The surface this binder covers is a patch of a phosphoesterase from an unclassified member of the Halobacteriales. It is built largely from strands and loops, with acidic side chains, exposed backbone and some hydrophobic side chains lying close together. The binder is a nanobody of 123 residues.

Target sequence: MVRIAVFGDTHVPSRADTIPEWVREEVSRADHAIHTGDFDSPEAFEAVQDFAEGDLTAVRGNMDPDLGLPDVEVLDIEGTKLVLTHGTGDLASYERRVTDIAREEGGEEATAIAGHTHQATDTTVEGTRLLNPGSATGADPAPTATMFVLAIEDGTIEVSRHEE

Starting nanobody: QVQLVESGGGLAQAGGSLRLSCAASGRISSTDAMAWFRQPPGKEREFVAAGRWGNGSTYYADSVKGRFTISRDNAKNTVYLQMNSLKPEDTAVYYCAARGLPFSTRPEKYEYWGQGTQVTVSS

Structure prediction before any mutation:
């Protein structure tokens, strides 16, 4: 079983002073961490890299400066495909755009992991699972600070929602 | 389940170059990242460089950026570390490591290890 911490839309320092201690603790307990984008600053990106101890995969969000991050990233965890993209763009097409990218990059069985909306979401769009951990700092318009922890085993992804 | 064998170590002069190889065998598809660590005399094992099989992403410790280059030959299941502009501080046993997740700078996160190859850089 592989455990992955999934968080994003942290917006430090523009919308929150720091990433909550409980988020940092979940990241340290995981086998790997995913940040869905929108760090907002190089200093915030460095801080996340530091407390994740380099055990981090991240994608570029619409509020990010040039941090050298890709727009799309693919993870293959024992045959389970995760396709990461922030989901930048119009919200009316968000679910379609993100799940289309997941199928194109990771195949029909891929799971999309995205951010942007600040809304914790676990849904299925035309047969493709879409996971959004919300905002780990509770940045507007998020109602509260949230993150996901994934347990991956035998092609199954179990999602645990953690919130403040 | 995965075996790693380093080669290419030896003696070099400061300013010189060496190329290390790490040949992987077994269930290589169960690994995502390959990394180089080193252990200087009397010190803890420290991260040097890492790469991923799939997309070719690489990461380097600050002390080796611009001097060392990690590369791979997927047909031979081999990862290379090209070490240029060598310094006496680069003297260490160099280890290849692999794991089933993207790379980490922490040695305890790696499942598979090679035997190590000695690199000695004289002034």
């Amino acid at each position: 079983m592989v455990r992955i911490a999934v968080f994003g839309d942290t917006h430090v320092p523009s919308r929150a002073d720091t990433i909550p201690e409980w988020v940092r603790e979940e990241v340290s307990r995981a086998d790997h961490a995913i940040h869905t984008g929108d760090f907002d600053s190089p200093e915030a990106f460095e801080a996340v890299q530091d407390f994740a101890e380099g055990d981090l995969t991240a994608v570029r969000g619409n509020m990010d400066p040039d941090l050298g991050l890709p727009d799309v990233e693919v993870l293959d965890i024992e045959g389970t495909k995760l396709v990461l993209t922030h989901g930048t763009g119009d919200l009316a097409s968000y679910e379609r755009r993100v799940t289309d990218i997941a199928r194109e990059e990771g195949g029909e069985e891929a799971t999309a992991i995205a951010g942007h909306t600040h809304q914790a979401t676990d849904t299925t769009v035309e047969g493709t699972r879409l996971l959004n951990p919300g905002s780990a700092t509770g940045a507007d318009p998020a109602p509260t600070a949230t993150m996901f922890v994934l347990a991956i085993e035998d092609g199954t992804i179990e999602v645990s929602r953690h919130e403040e | 389940q995965v075996q790693l064998v380093e080669s290419g170590g030896g003696l070099a002069q400061a300013g010189g170059s060496l190329r290390l190889s790490c040949a992987a065998s077994g269930r290589i598809s169960s690994t995502d990242a390959m990394a180089w660590f080193r252990q200087p005399p009397g010190k803890e094992r420290e991260f040097v460089a890492a790469g991923r099989w799939g997309n070719g992403s690489t990461y380097y410790a600050d002390s080796v950026k611009g001097r060392f280059t990690i590369s791979r030959d997927n047909a031979k299941n081999t990862v290379y570390l090209q070490m240029n502009s060598l310094k006496p501080e680069d003297t260490a046993v160099y280890y290849c490591a692999a794991r089933g997740l993207p790379f980490s700078t922490r040695p305890e996160k790696y499942e598979y290890w090679g035997q190590g190859t000695q690199v000695t850089v004289s002034s």

Every structure and outcome here is a computational prediction, and none has been measured at the bench. Residues are numbered sequentially along each chain, without an antibody numbering scheme.

At the start, the nanobody's CDR2 meets a target strand: Arg52 forms a salt bridge with Glu73 and a hydrogen bond to the backbone of Val74, while Asn55 hydrogen bonds to Glu73. In CDR3, Leu101 lies against the target's Val2, Asp31 and Ile77, and Pro102 against its His32. Arg99 and Lys109 pair with the target's Asp55 and bond to the backbone of its Asp31 and Ala30, respectively. Thr105 and Arg106 engage the target's Glu53. Each variant is made from the best design so far, the incumbent, and compared with it.

Mutating glycine 100 to lysine in CDR3 gives a better predicted binder. The glycine only grazes the target's Asp76, and the lysine finds no lasting partner. The gains appear elsewhere: the binder's Thr31 settles against Asp76 and hydrogen bonds to its backbone, and Ser104 bonds to the target's Asp55. Replacing a flexible glycine may favor a loop shape that seats these other residues. Lys100 is carried forward.

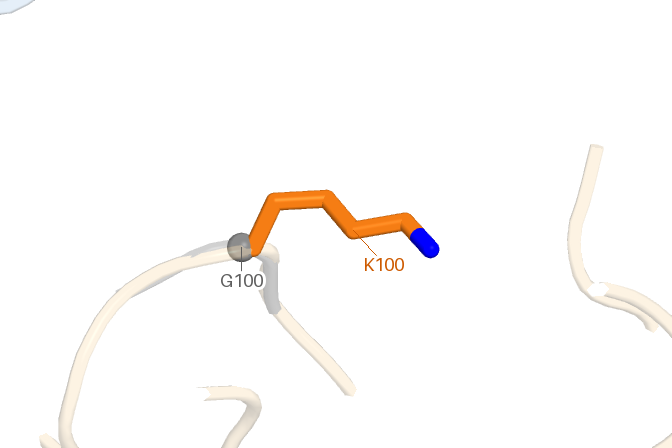
Glycine 100 to lysine, with the old side chain in gray and the new one in orange; target residues are blue in the close-ups, though none is near enough to appear here. These views use one predicted model apiece and draw its polar contacts as dashes; only those that persist from model to model count as bonds in the text.

Threonine 31 to asparagine, in CDR1, is predicted to weaken binding. The threonine rests on the target's Asp76 and bonds to its backbone, whereas with asparagine the complex cannot be modelled with confidence. Asparagine can also donate a hydrogen bond, but its different reach and shape may not suit this strand. Thr31 stays.

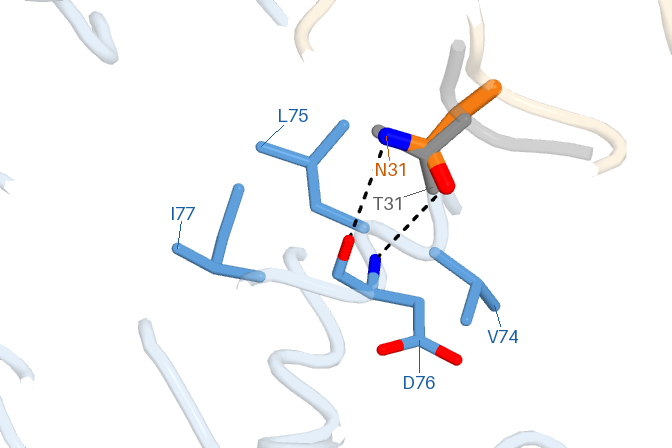
Threonine 31 to asparagine, beside the target's Val74, Leu75, Asp76 and Ile77.

With phenylalanine 103 to isoleucine in CDR3, predicted binding is improved. Both side chains merely brush the target's His32, Gly54 and Asp55, and a salt bridge from the binder's Arg106 to that aspartate is lost. The contacts do not account for the gain, but Ile103 joins the incumbent.

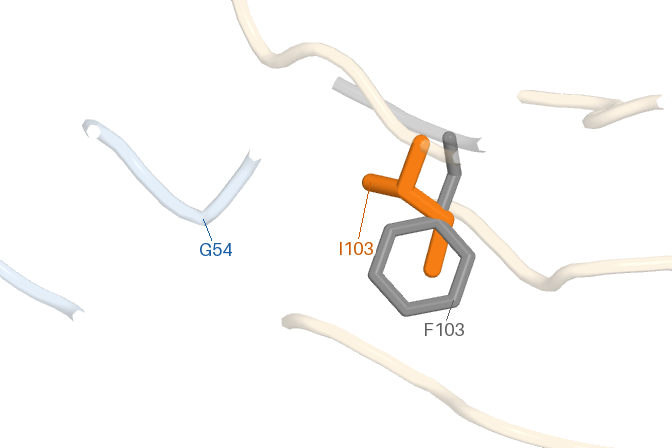
Phenylalanine 103 to isoleucine, near the target's Gly54.

Combining leucine 101 to isoleucine with arginine 106 to serine, both in CDR3, gives a much poorer predicted binder. In the incumbent, Leu101 nestles against the target's Val2 and Ile77, and Arg106 bonds to the backbone of its Ser28. The variant has no reliable placement on the target. Isoleucine branches closer to the backbone than leucine, and serine lacks arginine's reach and charge, so either could be responsible. Neither is kept.

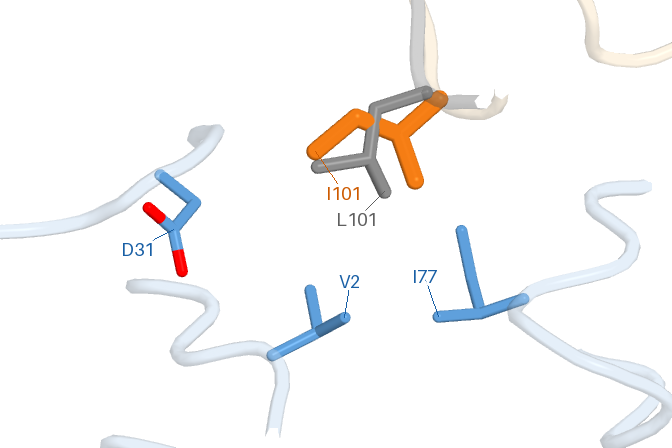
Leucine 101 to isoleucine, with the target's Val2, Asp31 and Ile77.

Threonine 105 to alanine, also in CDR3, is expected to help. The threonine hydrogen bonds to the backbone of the target's Glu53, and with alanine the bond runs directly between the two backbones. The binder's Tyr59 also comes to rest on the target's Gln49, and Pro102 on its Leu75. A smaller side chain plausibly lets the loop sit more snugly, with the main chain doing the bonding. Ala105 is adopted.

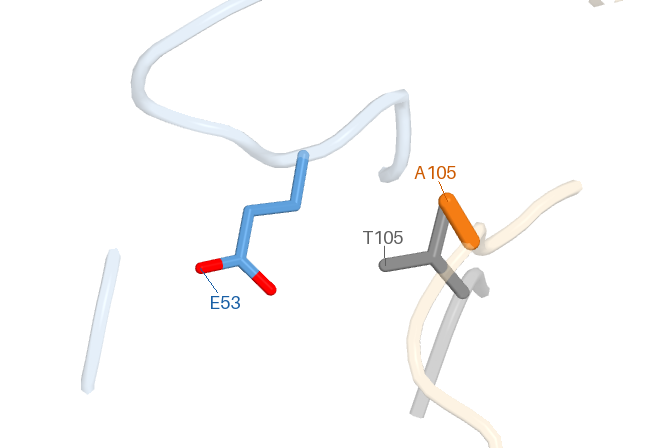
Threonine 105 to alanine, next to the target's Glu53.

The variant with arginine 52 to lysine in CDR2 ranks lower. Lysine preserves both the salt bridge to the target's Glu73 and the bond to its Val74 backbone, and some new packing appears. However, the binder's Thr31, Asn55 and Arg99 lose their hydrogen bonds to the target's Asp76, Glu73 and Asp31, respectively. Arginine's broad, flat tip may set a spacing that charge alone cannot reproduce. The incumbent keeps Arg52.

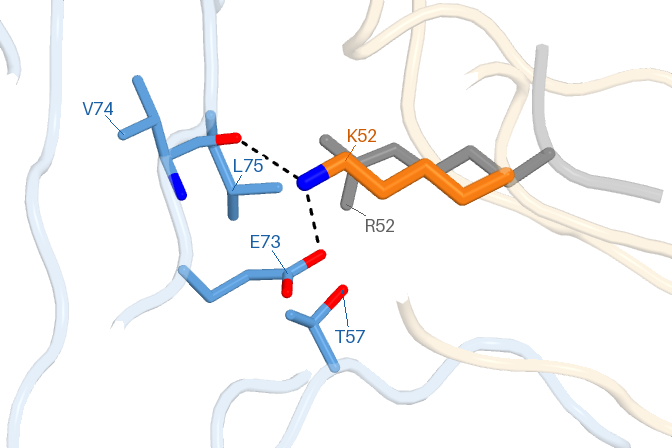
Arginine 52 to lysine, among the target's Thr57, Glu73, Val74 and Leu75.

Predicted binding is reduced by threonine 31 to valine. Valine has nearly the same shape but a methyl in place of the hydroxyl. The bond to the backbone of the target's Asp76 disappears, the valine makes no stable contact, and the binder's Arg99 lets go of the target's Asp31 backbone. Taken with the asparagine result, this suggests that the position needs both threonine's compact shape and its hydroxyl, so Thr31 remains.

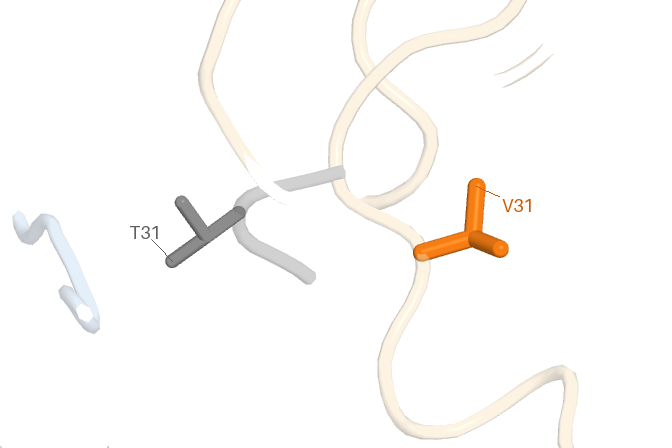
Threonine 31 to valine, with the old binder superimposed on the new pose and no target residue near enough to show.

Alanine 105 to lysine is expected to hurt. A positive charge beside the target's Glu53 looks attractive, yet the lysine only leans on it, forming no salt bridge, and the bond between the backbones is gone. The binder also loses the packing of Tyr59 on Gln49 and Pro102 on Leu75, along with the bond from Ser104 to the target's Asp55. Since alanine outranks both threonine and lysine, small size seems to be what matters here. Ala105 is retained.

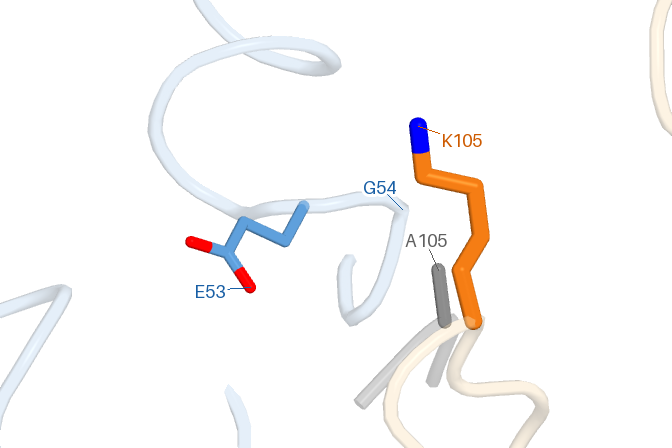
Alanine 105 to lysine, beside the target's Glu53 and Gly54.

Changing serine 104 to arginine in CDR3 is predicted to weaken binding severely. The serine hydrogen bonds to the target's Asp55, but with arginine no trustworthy complex emerges. Arginine could pair with an aspartate in principle, so the likelier problem is a lack of room against this loop. The mutation is dropped.

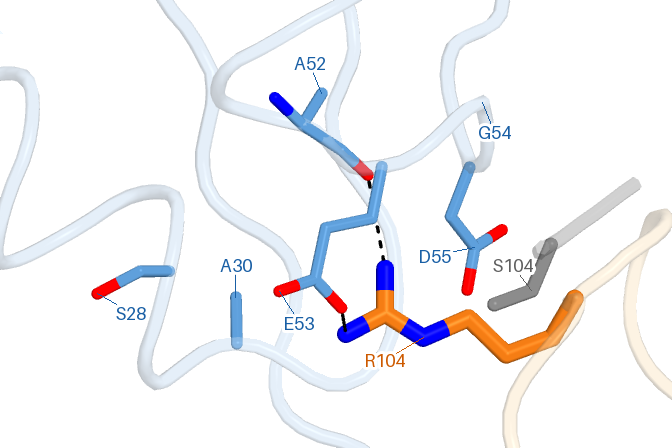
Serine 104 to arginine, with the target's Ser28, Ala30, Ala52, Glu53, Gly54 and Asp55.

Arginine 99 to alanine, in CDR3, ranks far lower. The arginine pairs with the target's Asp55 and bonds to its Asp31 backbone, and alanine can do neither. The whole nanobody shifts, bringing its Asp62 close to the like-charged Asp50 of the target. The binder's Thr31 and Asn55 lose their hydrogen bonds, and Leu101 leaves the target's Val2. New contacts from Pro102 and Lys109 evidently do not compensate. Arg99, which appears to help orient the binder, stays.

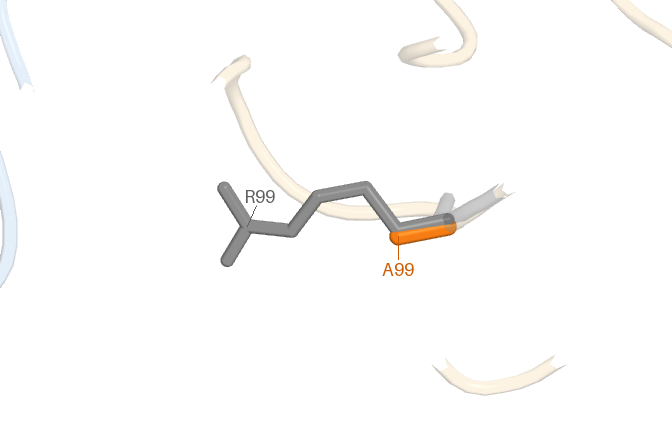
Arginine 99 to alanine, with the old binder overlaid on the new pose and no target residue within drawing distance.

Pairing serine 57 to asparagine in CDR2 with isoleucine 103 to asparagine in CDR3 is predicted to strengthen binding. Where the serine has no consistent contact, Asn57 bonds to the backbone of the target's Leu56 and Ala58. Where the isoleucine only skims the surface, Asn103 bonds through its own backbone to the target's His32. The binder's Tyr59 also gains a bond to the target's Asp50. The binder's Asn55 loses its bond to Glu73, and Arg99 and Arg106 lose their salt bridges to the target's Asp55 and Glu53. An amide suits exposed strand backbone because it can both donate and accept hydrogen bonds, but the credit cannot be divided between the mutations. Both enter the incumbent.

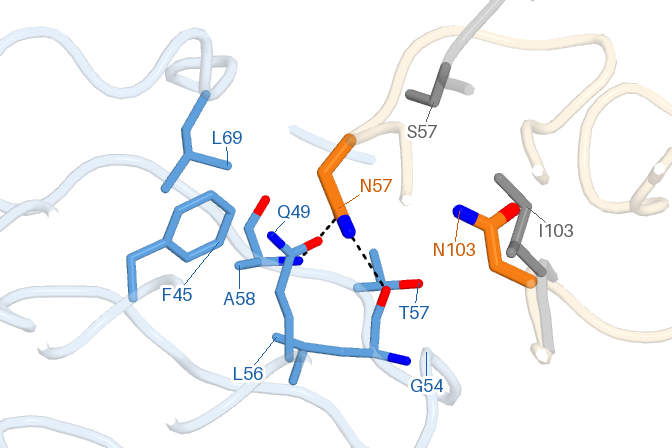
Serine 57 to asparagine and isoleucine 103 to asparagine, with the target's Phe45, Gln49, Gly54, Leu56, Thr57, Ala58 and Leu69.

Leucine 101 to lysine makes a far poorer predicted binder. The lysine trades the leucine's packing on the target's Val2 and Ile77 for a salt bridge with its Glu78. Although other contacts form around the target's Glu73 and Val74, the binder's Thr31, Asn57 and Ala105 lose their bonds to the backbone of Asp76, Leu56 and Glu53. An ion pair is apparently a poor substitute for a close hydrophobic fit here. Leu101 is kept.

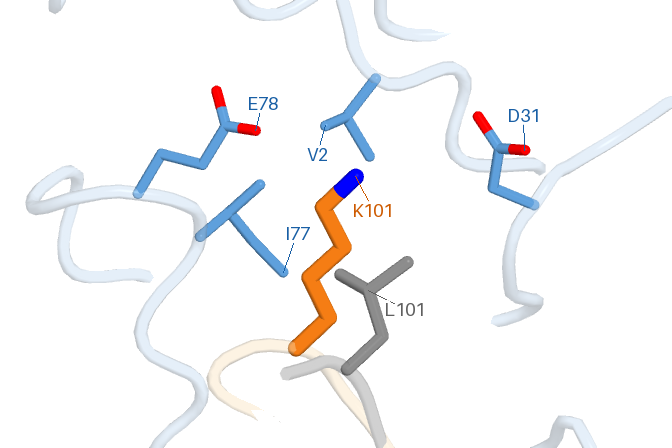
Leucine 101 to lysine, near the target's Val2, Asp31, Ile77 and Glu78.

Asparagine 55 to glutamine in CDR2 leaves predicted binding essentially unchanged. In this incumbent the asparagine has only glancing contact with the target's Glu73, and the longer glutamine is just as loosely associated with Pro70, Val72 and Glu73. The position seems to tolerate either amide, and the incumbent stands.

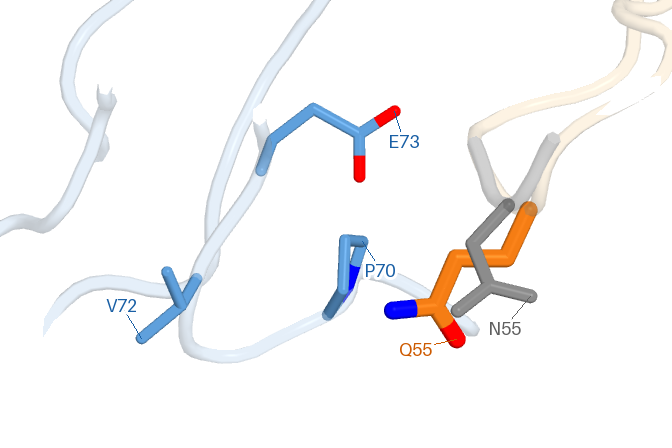
Glutamine in place of the binder's Asn55, facing the target's Pro70, Val72 and Glu73.

When leucine 101 to asparagine is combined with arginine 106 to tyrosine, predicted binding is sharply reduced. The polar Asn101 leaves the target's Val2 and scarcely reaches Asp76 and Ile77. Tyr106 lies against the target's Glu53 and Asp55 and hydrogen bonds to the former, but cannot keep the arginine's salt bridge to the latter. Despite new contacts elsewhere, the binder's Thr31, Asn57 and Tyr59 each lose a hydrogen bond. Both lost hydrophobic packing and lost charge could contribute, and neither mutation is retained.

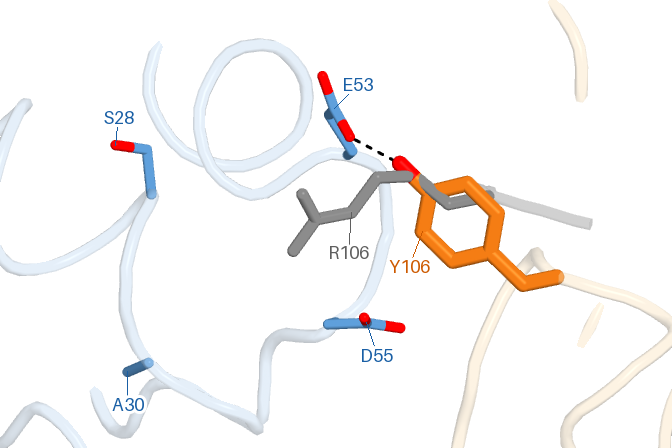
Arginine 106 to tyrosine, with the target's Ser28, Ala30, Glu53 and Asp55.

The variant carrying tryptophan 53 to histidine in CDR2 ranks higher. Neither ring holds a contact with the target, but nearby residues rearrange. The binder's Gly56 forms a backbone-to-backbone bond with the target's Gly68, and its Thr58 backbone bonds to the target's Gln49. The binder's Asn57 gives up its bond to Leu56 and packs against the target's Thr57. The smaller ring may allow CDR2 to settle more fully onto the surface. His53 is carried forward.

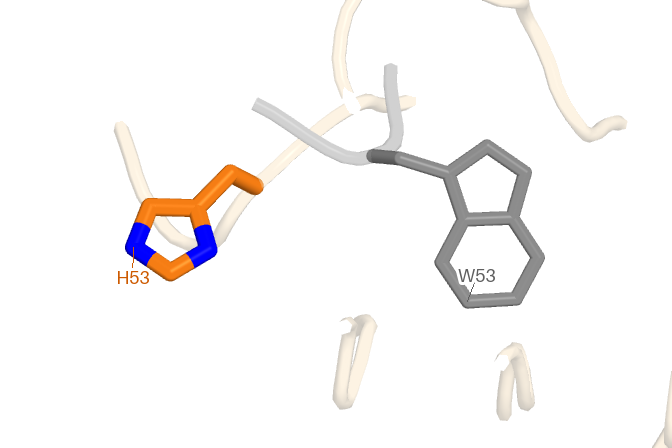
Tryptophan 53 to histidine, with the old binder superimposed on the new pose and no target residue close enough to appear.

Proline 102 to lysine in CDR3 is expected to hurt considerably. The proline sits against the target's His32, Leu75 and Ile77. Lysine keeps His32 and Leu75 but misses Ile77, and the neighboring Asn103 loses its backbone bond to His32. The binder's Arg99 and Arg106 regain salt bridges to the target's Asp55 and Glu53, without rescuing the variant. Proline probably supplies both a nonpolar surface and a rigid backbone that positions its neighbor. It remains in the incumbent.

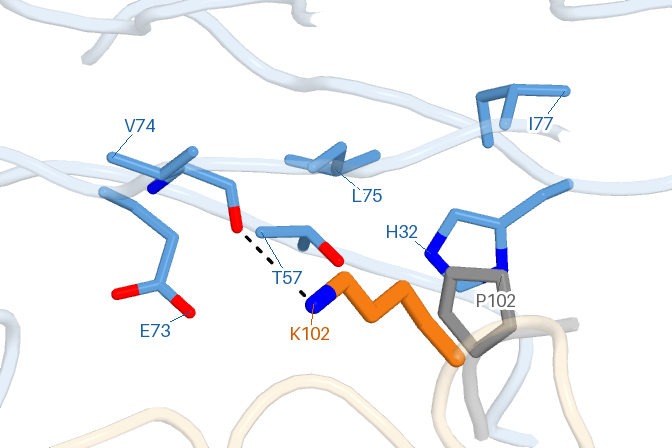
Proline 102 to lysine, among the target's His32, Thr57, Glu73, Val74, Leu75 and Ile77.

Leucine 101 to isoleucine together with proline 102 to aspartate yields a poorer predicted binder. Ile101 keeps the target's Ile77 but exchanges Val2 for His32. Asp102 keeps His32 and Leu75 and bonds to the target's Thr57, but loses Ile77. The binder's Arg99 recovers its links to the target's Asp31 and Asp55, while its Thr31 loses both the packing on Leu75 and the bond to Asp76. The result fits a preference for leucine and proline on this hydrophobic spot, though it does not separate their effects. Both mutations are discarded.

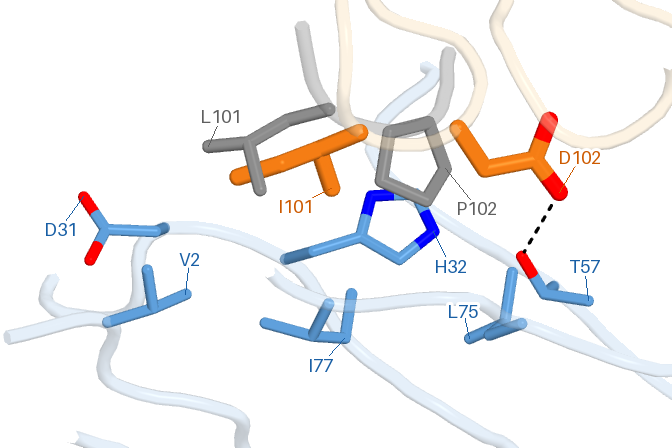
Leucine 101 to isoleucine and proline 102 to aspartate, with the target's Val2, Asp31, His32, Thr57, Leu75 and Ile77.

The best design overall is the incumbent that emerged with His53. It differs from the start by tryptophan 53 to histidine, serine 57 to asparagine, glycine 100 to lysine, phenylalanine 103 to asparagine (by way of isoleucine) and threonine 105 to alanine. It is a far better predicted binder than the starting nanobody, and its interface is modelled with confidence.

Final nanobody: QVQLVESGGGLAQAGGSLRLSCAASGRISSTDAMAWFRQPPGKEREFVAAGRHGNGNTYYADSVKGRFTISRDNAKNTVYLQMNSLKPEDTAVYYCAARKLPNSARPEKYEYWGQGTQVTVSS

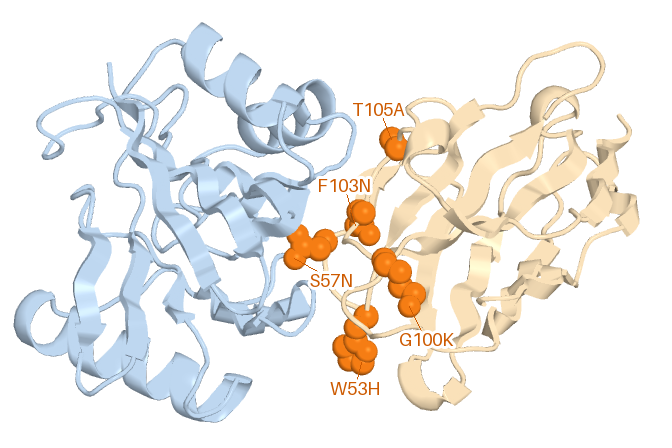
The whole final complex, with the target in pale blue, the binder in pale orange and the side chains that differ from the start as orange spheres.

Against this target, the predictions favor a hydrophobic anchor surrounded by well-placed hydrogen bonds. The binder's Leu101 and Pro102 cover the target's Val2, His32, Leu75 and Ile77, and every variant that alters either ranks lower. Beside them, the binder's Thr31 offers a compact side chain with a hydroxyl for the backbone of the target's Asp76. Along the target's acidic loop, small side chains are favored: Ser104 bonds to Asp55, and Ala105 meets Glu53 backbone to backbone.

Positive charge is favored at particular places. The binder's Arg52 is preferred to lysine opposite Glu73, and Arg106 and Lys109 pair with the target's Asp55 in the final model, although neither is tested alone. Arg99 is strongly preferred to alanine, even though it is not among the final contacts. The binder's Asn57 and Asn103, favored as a pair, bond to the target's Ala58 backbone and His32, and Tyr59 reaches the helix at Gln49 and Asp50. His53 and Lys100 appear to help indirectly, by letting other residues engage.

The predictions disfavor charged or polar replacements in the hydrophobic anchor, long side chains at binder positions 104 and 105, and look-alike substitutions at 31 and 52. Acidic as this surface is, an extra salt bridge is not expected to help when it comes at the cost of packing and backbone hydrogen bonds.